The starting design is a nanobody of 116 residues directed against an aspartyl protease from Muribaculaceae. All structures and binding effects described here come from computation rather than experiment.

Target sequence: MSISIANSIQCVGLPIIVTSTKPHLNFLVDTGASHNVIFSFVYEGLLDFFTKLGTEGTTFGIEGNMIKTQEVKAVITFGEKPSETVFSVIEADEAVNHLEESNGFQLHGILGVDFLTKNKWIIDFDKLKITLPSE

Starting nanobody: QVQLVESGGGLVRTGGSLRLSCAASGSDIDSYYMKWYRQAPGLQREWIATIRRDGTVEYASSVEGRFTGSRENEETVYLYLNNLEPEDTAVYYCEVFDTDETRLYWGQGTQVTVSS

A model of the two together, with the target as the first chain:
Amino acid sequence: MSISIANSIQCVGLPIIVTSTKPHLNFLVDTGASHNVIFSFVYEGLLDFFTKLGTEGTTFGIEGNMIKTQEVKAVITFGEKPSETVFSVIEADEAVNHLEESNGFQLHGILGVDFLTKNKWIIDFDKLKITLPSE
Amino acid sequence: QVQLVESGGGLVRTGGSLRLSCAASGSDIDSYYMKWYRQAPGLQREWIATIRRDGTVEYASSVEGRFTGSRENEETVYLYLNNLEPEDTAVYYCEVFDTDETRLYWGQGTQVTVSS
Repeated sequence: MSISIANSIQCVGLPIIVTSTKPHLNFLVDTGASHNVIFSFVYEGLLDFFTKLGTEGTTFGIEGNMIKTQEVKAVITFGEKPSETVFSVIEADEAVNHLEESNGFQLHGILGVDFLTKNKWIIDFDKLKITLPSE
Repeated sequence: QVQLVESGGGLVRTGGSLRLSCAASGSDIDSYYMKWYRQAPGLQREWIATIRRDGTVEYASSVEGRFTGSRENEETVYLYLNNLEPEDTAVYYCEVFDTDETRLYWGQGTQVTVSS
């Protein structure tokens, strides 16, 4: 099955997808990120949706810097495919706030290479869609 | 829809005090928290305090001991600013996250100006 990214690219200039079930969360698809991010305001606002994992985790940012973060998990669904997904909780920066202010669009997190490769997503920038494998 | 209105800002001298308030209005408010932030010109927004539904409050280290947050009810919170310094000059914003819409709301802000 396929999910269009044409509207998100046209409106905000980025490949953004939304979960298919509540809570509806907008994720940036980011091939430059190794791990998944959920912004702290989302985690704090949806505590029942997330499960805290163990003790404090360690992750790397895009530039390879070691960042100690709280790790959490949740089941997110795209199409009809639920995926138990681990996120690092990170505070949203100015760029995220700018998207909300200029477009009325709220970014909730980032899906990184770990998620994309685990779920075998195909990103098609010619057809502006993401293809998910058949079961 | 949620609308937030901050009030209580103004001009005050160093060492002075102010009480800020934030009132949320709208048909349904379902949120675990209301937060205070501030932003001085040319700087990033700075988290100040988180006031949770049960009335517990967390503070940024920069204001702990000088600022006190409290909750009147599910729709209204306060921030008491004491022993104000010129570096506390900023626009103060209130934030809430609506769980049903998965949407962050901000108020218009209230200006606090601390003179020497």

Residues are numbered sequentially along each chain, not by an antibody scheme. The nanobody sits over the target's Phe41, Glu44, Gly45 and Leu46. From CDR1, Tyr32 and Tyr33 cover this patch, and Lys35 forms a salt bridge with target Glu44. From CDR3, Phe97, Thr99 and Leu104 add packing, while Thr102 reaches the target loop around His24. Framework Arg45 pairs with target Glu101.

## Mutant 1

Carrying K35D + F97N, the binder is predicted to be severely impaired relative to the starting design, and no reliable complex emerges. Asp35 would set a negative charge against target Glu44, while the small, polar Asn97 would give up an aromatic ring over target Phe41 and Leu46. Either could be responsible.

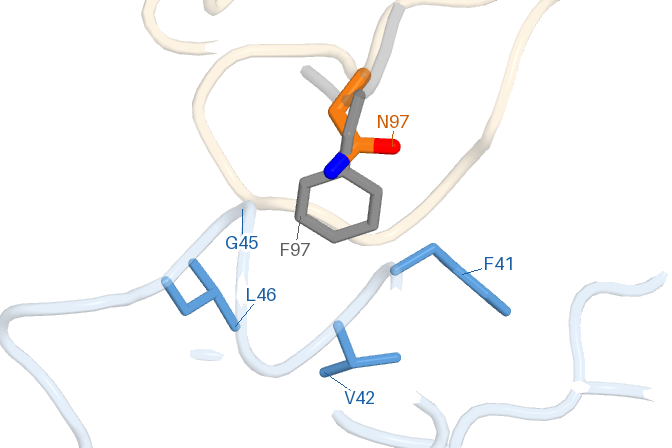
F97N is laid onto the earlier pose near target Phe41 and Leu46, with the old side chain gray, the new one orange and target residues blue. Here and below, any dashes link polar atoms that lie close in one sampled model; the description keeps to bonds found in a majority of the models.

## Mutant 2

With F97M + R103T, the binder likely ranks far below the running best, still the starting design. Its placement is uncertain. Methionine keeps position 97 hydrophobic but lacks a flat ring, and threonine removes a CDR3 charge that grazes target Glu100. Their effects cannot be separated.

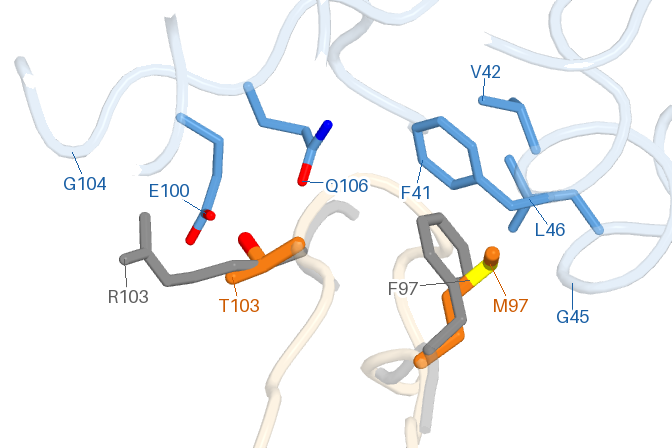
F97M + R103T is overlaid on the earlier pose beside target Phe41, Leu46 and Glu100.

## Mutant 3

The binder bearing Y32R + T99S is predicted to engage the target more tightly than the running best does. Arg32 replaces tyrosine's hydrogen bond to target Asp48 with a salt bridge, keeping contact with target Gly45 but not Leu46. The smaller Ser99 only brushes Leu46. The charge pair plausibly outweighs the lost packing, and both substitutions are carried forward.

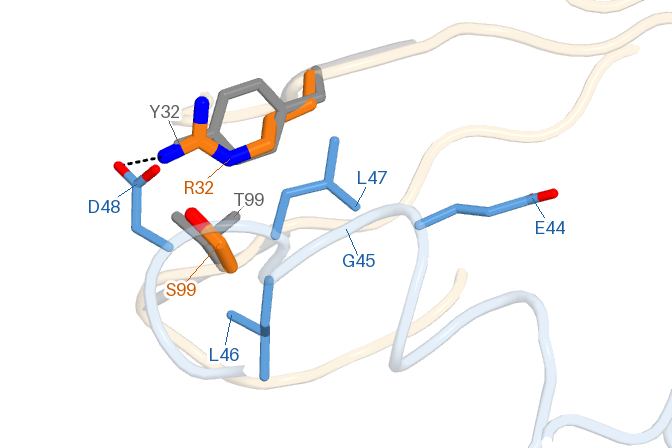
Y32R + T99S is shown with target Gly45, Leu46 and Asp48.

## Mutant 4

The modelled interaction of the R32K + K35N + F97Y variant loses much strength against the running best, and its pose is unreliable. Lys32 retains a positive charge, but Asn35 cannot form a salt bridge with target Glu44, and Tyr97 brings a hydroxyl to a largely nonpolar patch. No single cause is isolated.

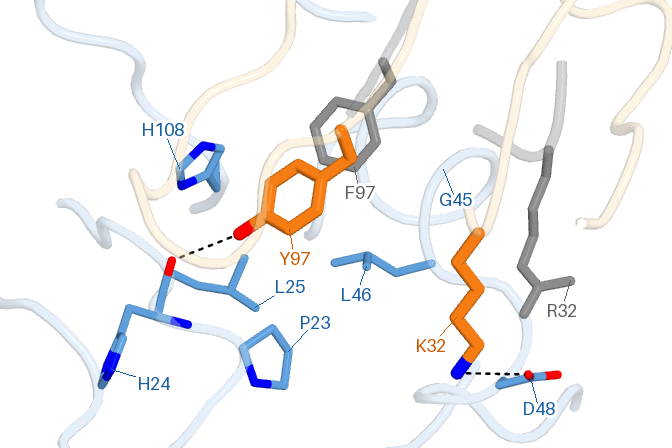
F97Y and R32K appear with target Gly45, Leu46 and Asp48.

## Mutant 5

Against the target, the F97W + L104R variant is predicted to perform far worse than the running best. Both substitutions enlarge CDR3 side chains that lie against target Phe41, and one adds a charge. Without a dependable structure, the contacts offer no explanation.

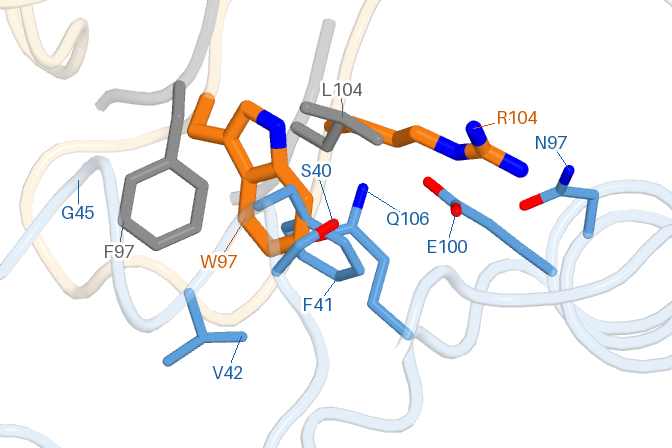
F97W + L104R is superimposed on the earlier pose near target Phe41, Gly45 and Glu100.

## Mutant 6

Carrying R52E + L104G, the binder is computed to bind much more weakly than the running best, with no settled pose. In CDR2, Glu52 would place like charge near target Glu44. Gly104 has no side chain to cover target Phe41 and may also loosen CDR3.

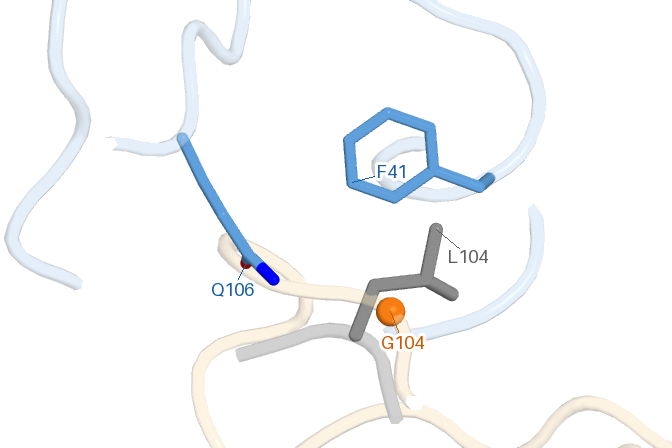
L104G is placed on the earlier pose beside target Phe41 and Gln106.

## Mutant 7

With T102V + L104R, the binder likely ranks above the running best. Arg104 preserves leucine's contact with target Phe41 and its backbone hydrogen bond to target Gln106, while adding a hydrogen bond to target Asn97 and a salt bridge with target Glu100. Val102 gives up target His24 and Leu25 but nestles against Pro23 and His108. Framework Tyr37 also gains contact with target Glu91. Both substitutions are kept.

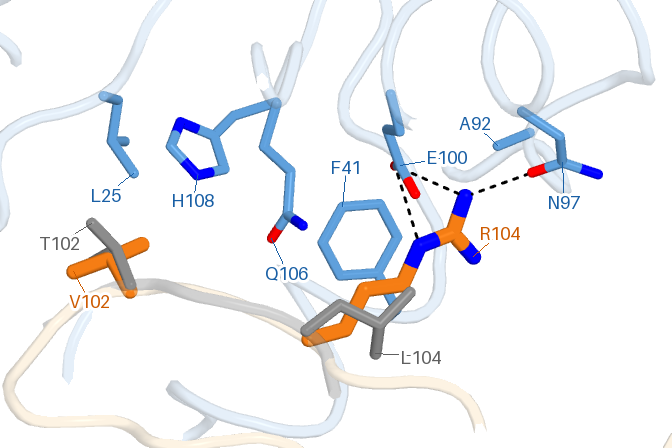
T102V + L104R is shown among target Phe41, Asn97, Glu100 and His108.

## Mutant 8

The binder bearing R104V is expected to engage the target less tightly than the running best does. Valine still meets target Phe41, but the bonds to target Asn97, Glu100 and Gln106 disappear, as does the link from binder Tyr37 to target Glu91. This single substitution suggests that hydrophobic contact supplies only part of arginine's value.

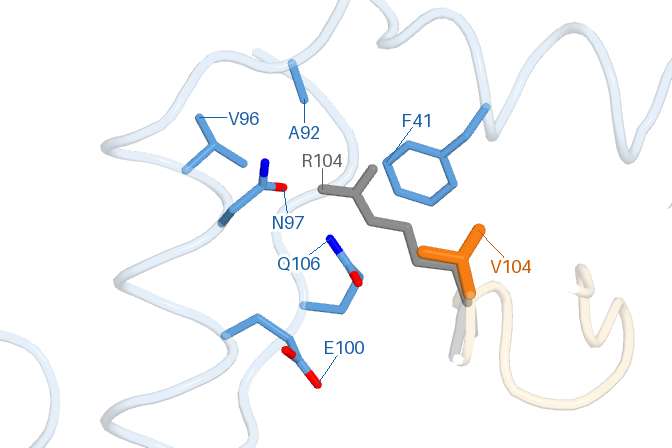
R104V is drawn with target Phe41, Asn97, Glu100 and Gln106.

## Mutant 9

The predicted interaction of the F97W variant gains strength over the running best. Tryptophan covers target Phe41, Val42, Gly45 and Leu46 as phenylalanine does, and its indole NH can supply the new hydrogen bond to the Gly45 backbone, a plausible source of the gain. Trp97 is carried forward. This design differs from mutant 5 only in having valine at position 102, so the Trp97 and Arg104 pairing appears sensitive to context.

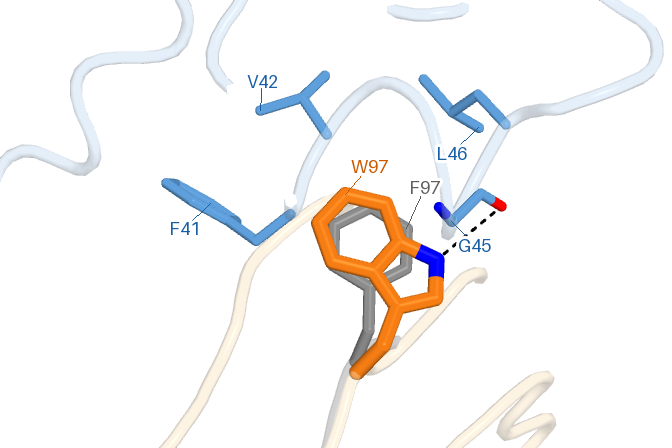
F97W is shown against target Phe41, Val42, Gly45 and Leu46.

## Mutant 10

Against the target, the Y33K + R104L variant is predicted to fare far worse than the running best. Lys33 holds no lasting contact, whereas tyrosine covers target Phe41, Glu44 and Gly45 and bonds to the Phe41 backbone. Leu104 forfeits target Asn97 and Glu100. Binder Arg103 picks up Glu100, but Arg32 loses its bridge to target Asp48.

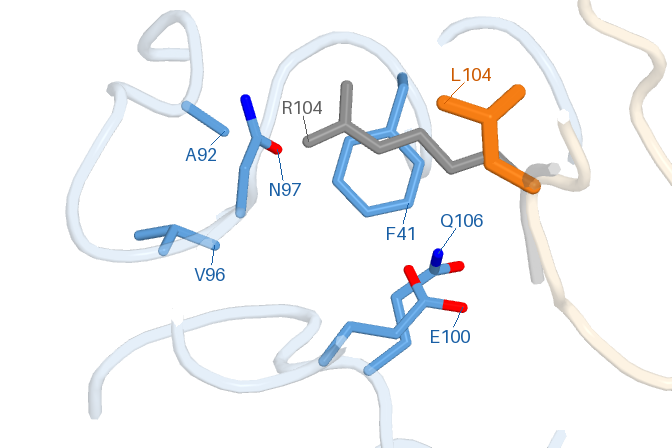
R104L appears beside target Phe41, Asn97 and Glu100.

## Mutant 11

Carrying W97T + R104F, the binder is predicted to be greatly impaired relative to the running best, and cannot be placed with confidence. Threonine is probably too small to cover the target patch from Phe41 to Leu46, and phenylalanine cannot pair with target Glu100.

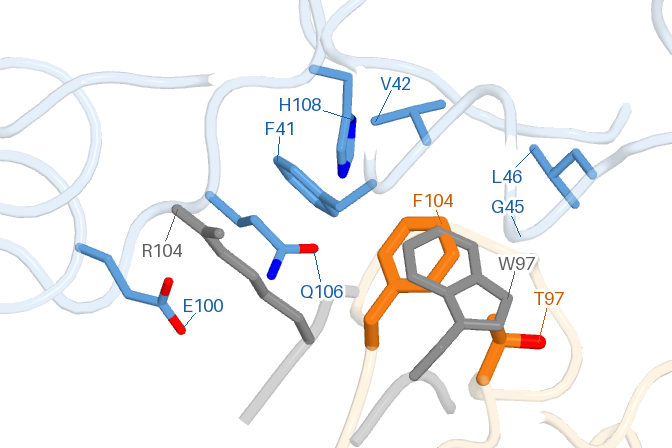
W97T + R104F is shown with target Phe41, Leu46 and Glu100.

## Mutant 12

With W97T + R104N, the binder likely ranks far below the running best, again without a trustworthy pose. Asparagine is polar but short and uncharged, so it too offers target Glu100 no salt bridge. As in mutant 11, two well-connected side chains go at once, leaving their shares unknown.

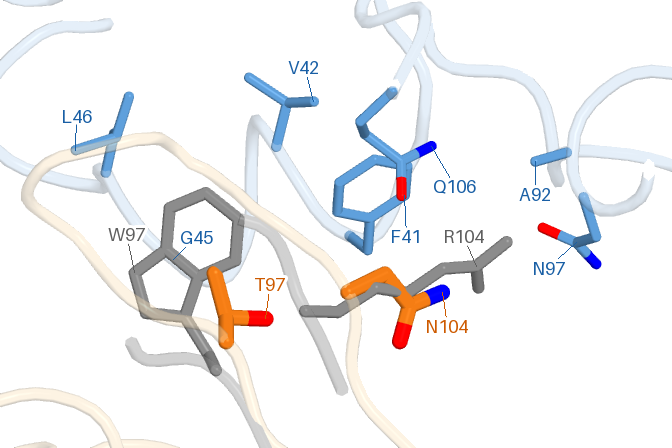
W97T + R104N is drawn near target Phe41, Leu46 and Asn97.

## Mutant 13

The binder bearing R32T + W97I is modelled to engage the target far less tightly than the running best does. Thr32 loses the salt bridge with target Asp48. Ile97 retains target Phe41 and Gly45 but loses Val42, Leu46 and the backbone hydrogen bond, suggesting that a branched aliphatic group covers this surface incompletely.

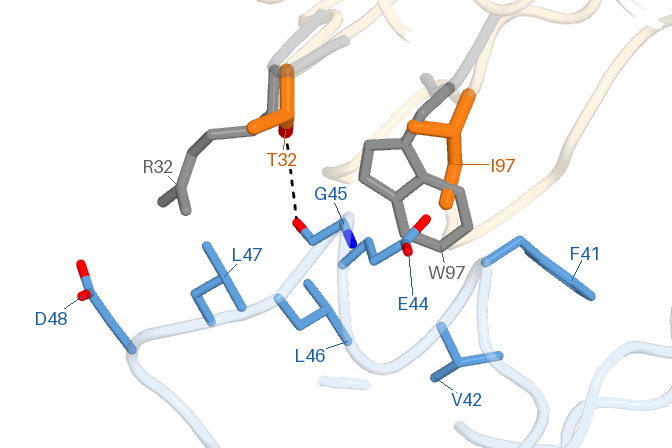
R32T + W97I appears with target Phe41, Gly45, Leu46 and Asp48.

## Mutant 14

The computed interaction of the Y33W + E95Q + V102T variant gains strength over the running best. Trp33 keeps the hydrogen bond to the target Phe41 backbone and rests on Phe41 and Glu44, though no longer on Gly45. Gln95 only skims Phe41, as glutamate does, but removes a negative charge near an acidic target surface. Thr102 retains just its backbone bond to target His108, and binder Glu58 now lies near the like-charged target Glu44. These contacts do not explain the gain; all three substitutions are carried forward.

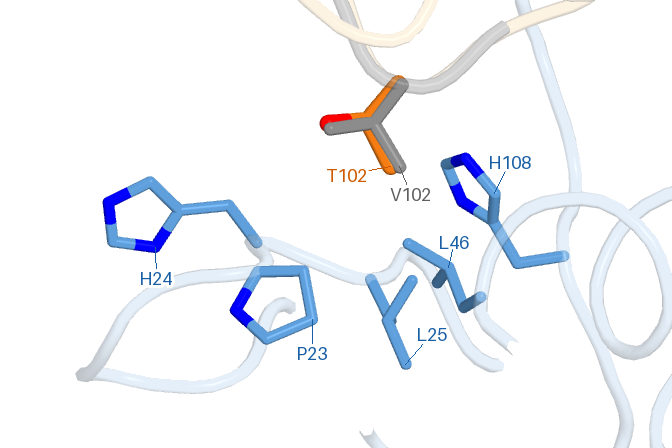
V102T is shown beside target Pro23, His24, Leu25 and His108.

## Mutant 15

Against the target, the R52Q + Q95Y + R103K variant is expected to perform far worse than the running best. Gln52 loses arginine's marginal contacts, and Tyr95 adds little. Lys103 loses the hydrogen bond to the target Gly104 backbone and only grazes target Gln106. Although binder Thr102 regains the target's His24 loop, Arg32 and Trp33 lose their bonds to target Asp48 and Phe41.

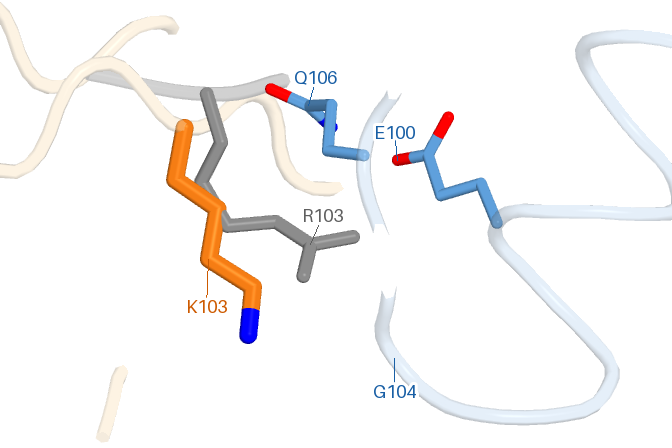
R103K is drawn with target Glu100, Gly104 and Gln106.

## Mutant 16

Carrying R104S, the binder is predicted to bind much more weakly than the running best. Serine hydrogen-bonds to target Gln106 but abandons Phe41, Asn97 and Glu100. The pose shifts, and binder Arg32 and Lys35 lose their salt bridges, which suggests that Arg104 helps hold the whole nanobody in register.

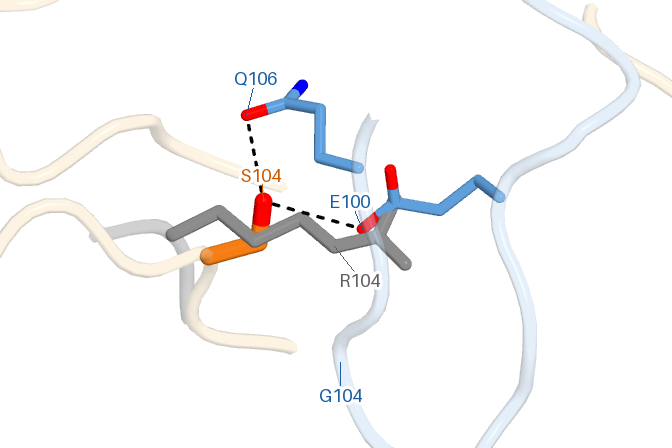
R104S is shown near target Glu100 and Gln106, with the old binder laid onto the new pose.

## Mutant 17

With R103N, the binder likely ranks far below the running best, and no credible pose remains. Arginine bonds to the target Gly104 backbone and lies along target Gln106. Asparagine may be too short to do either, and the lost positive charge may also matter.

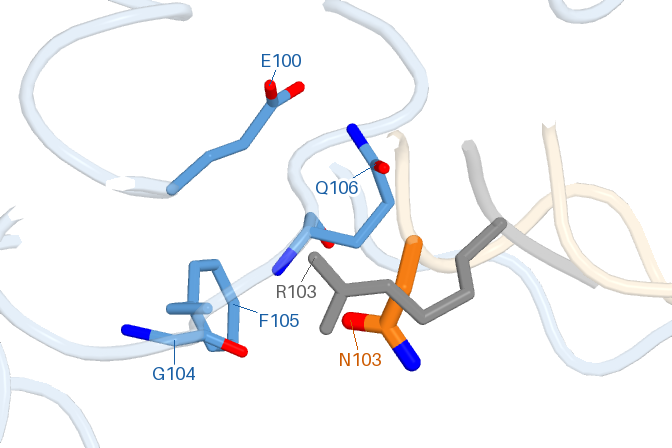
R103N is overlaid on the earlier pose near target Glu100, Gly104 and Gln106.

## The final design and the target's preferences

The best design is mutant 14, which is predicted, with a confidently modelled interface, to bind far better than the start. It carries Y32R + Y33W + E95Q + F97W + T99S + L104R, with position 102 back at threonine.

Final nanobody: QVQLVESGGGLVRTGGSLRLSCAASGSDIDSRWMKWYRQAPGLQREWIATIRRDGTVEYASSVEGRFTGSRENEETVYLYLNNLEPEDTAVYYCQVWDSDETRRYWGQGTQVTVSS

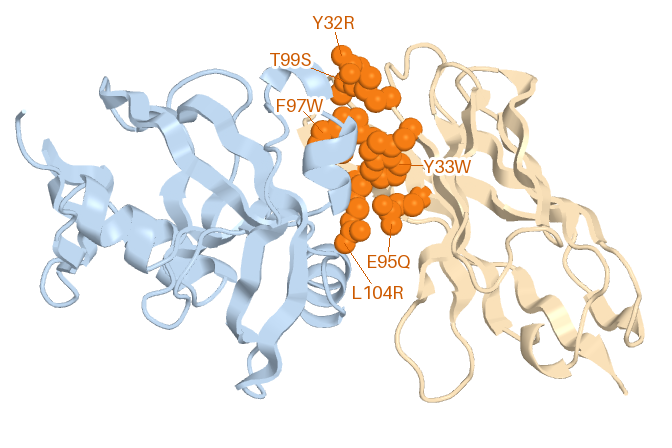
The final complex shows the target in pale blue and the binder in pale orange, with side chains that differ from the start as orange spheres.

The predictions favor an aromatic center flanked by positive charges. Binder positions 33 and 97 suit large rings that cover target Phe41 and its neighbors while bonding to the backbone; tryptophan at 97 is supported by a single substitution. Around them, binder Arg32, Lys35, Arg45 and Arg104 meet target Asp48, Glu44, Glu101 and Glu100, respectively. The case for arginine is clearest at 104, where it combines packing with polar bonds, and at 103, where it reaches the target backbone. Position 102 accepts threonine or valine, depending on context.

The predictions disfavor short side chains at binder positions 103 and 104. On the weaker evidence of combined substitutions, they also disfavor nonaromatic residues at 33 and 97, loss of the positive charge at 32 or 35, and acidic replacements facing target Glu44.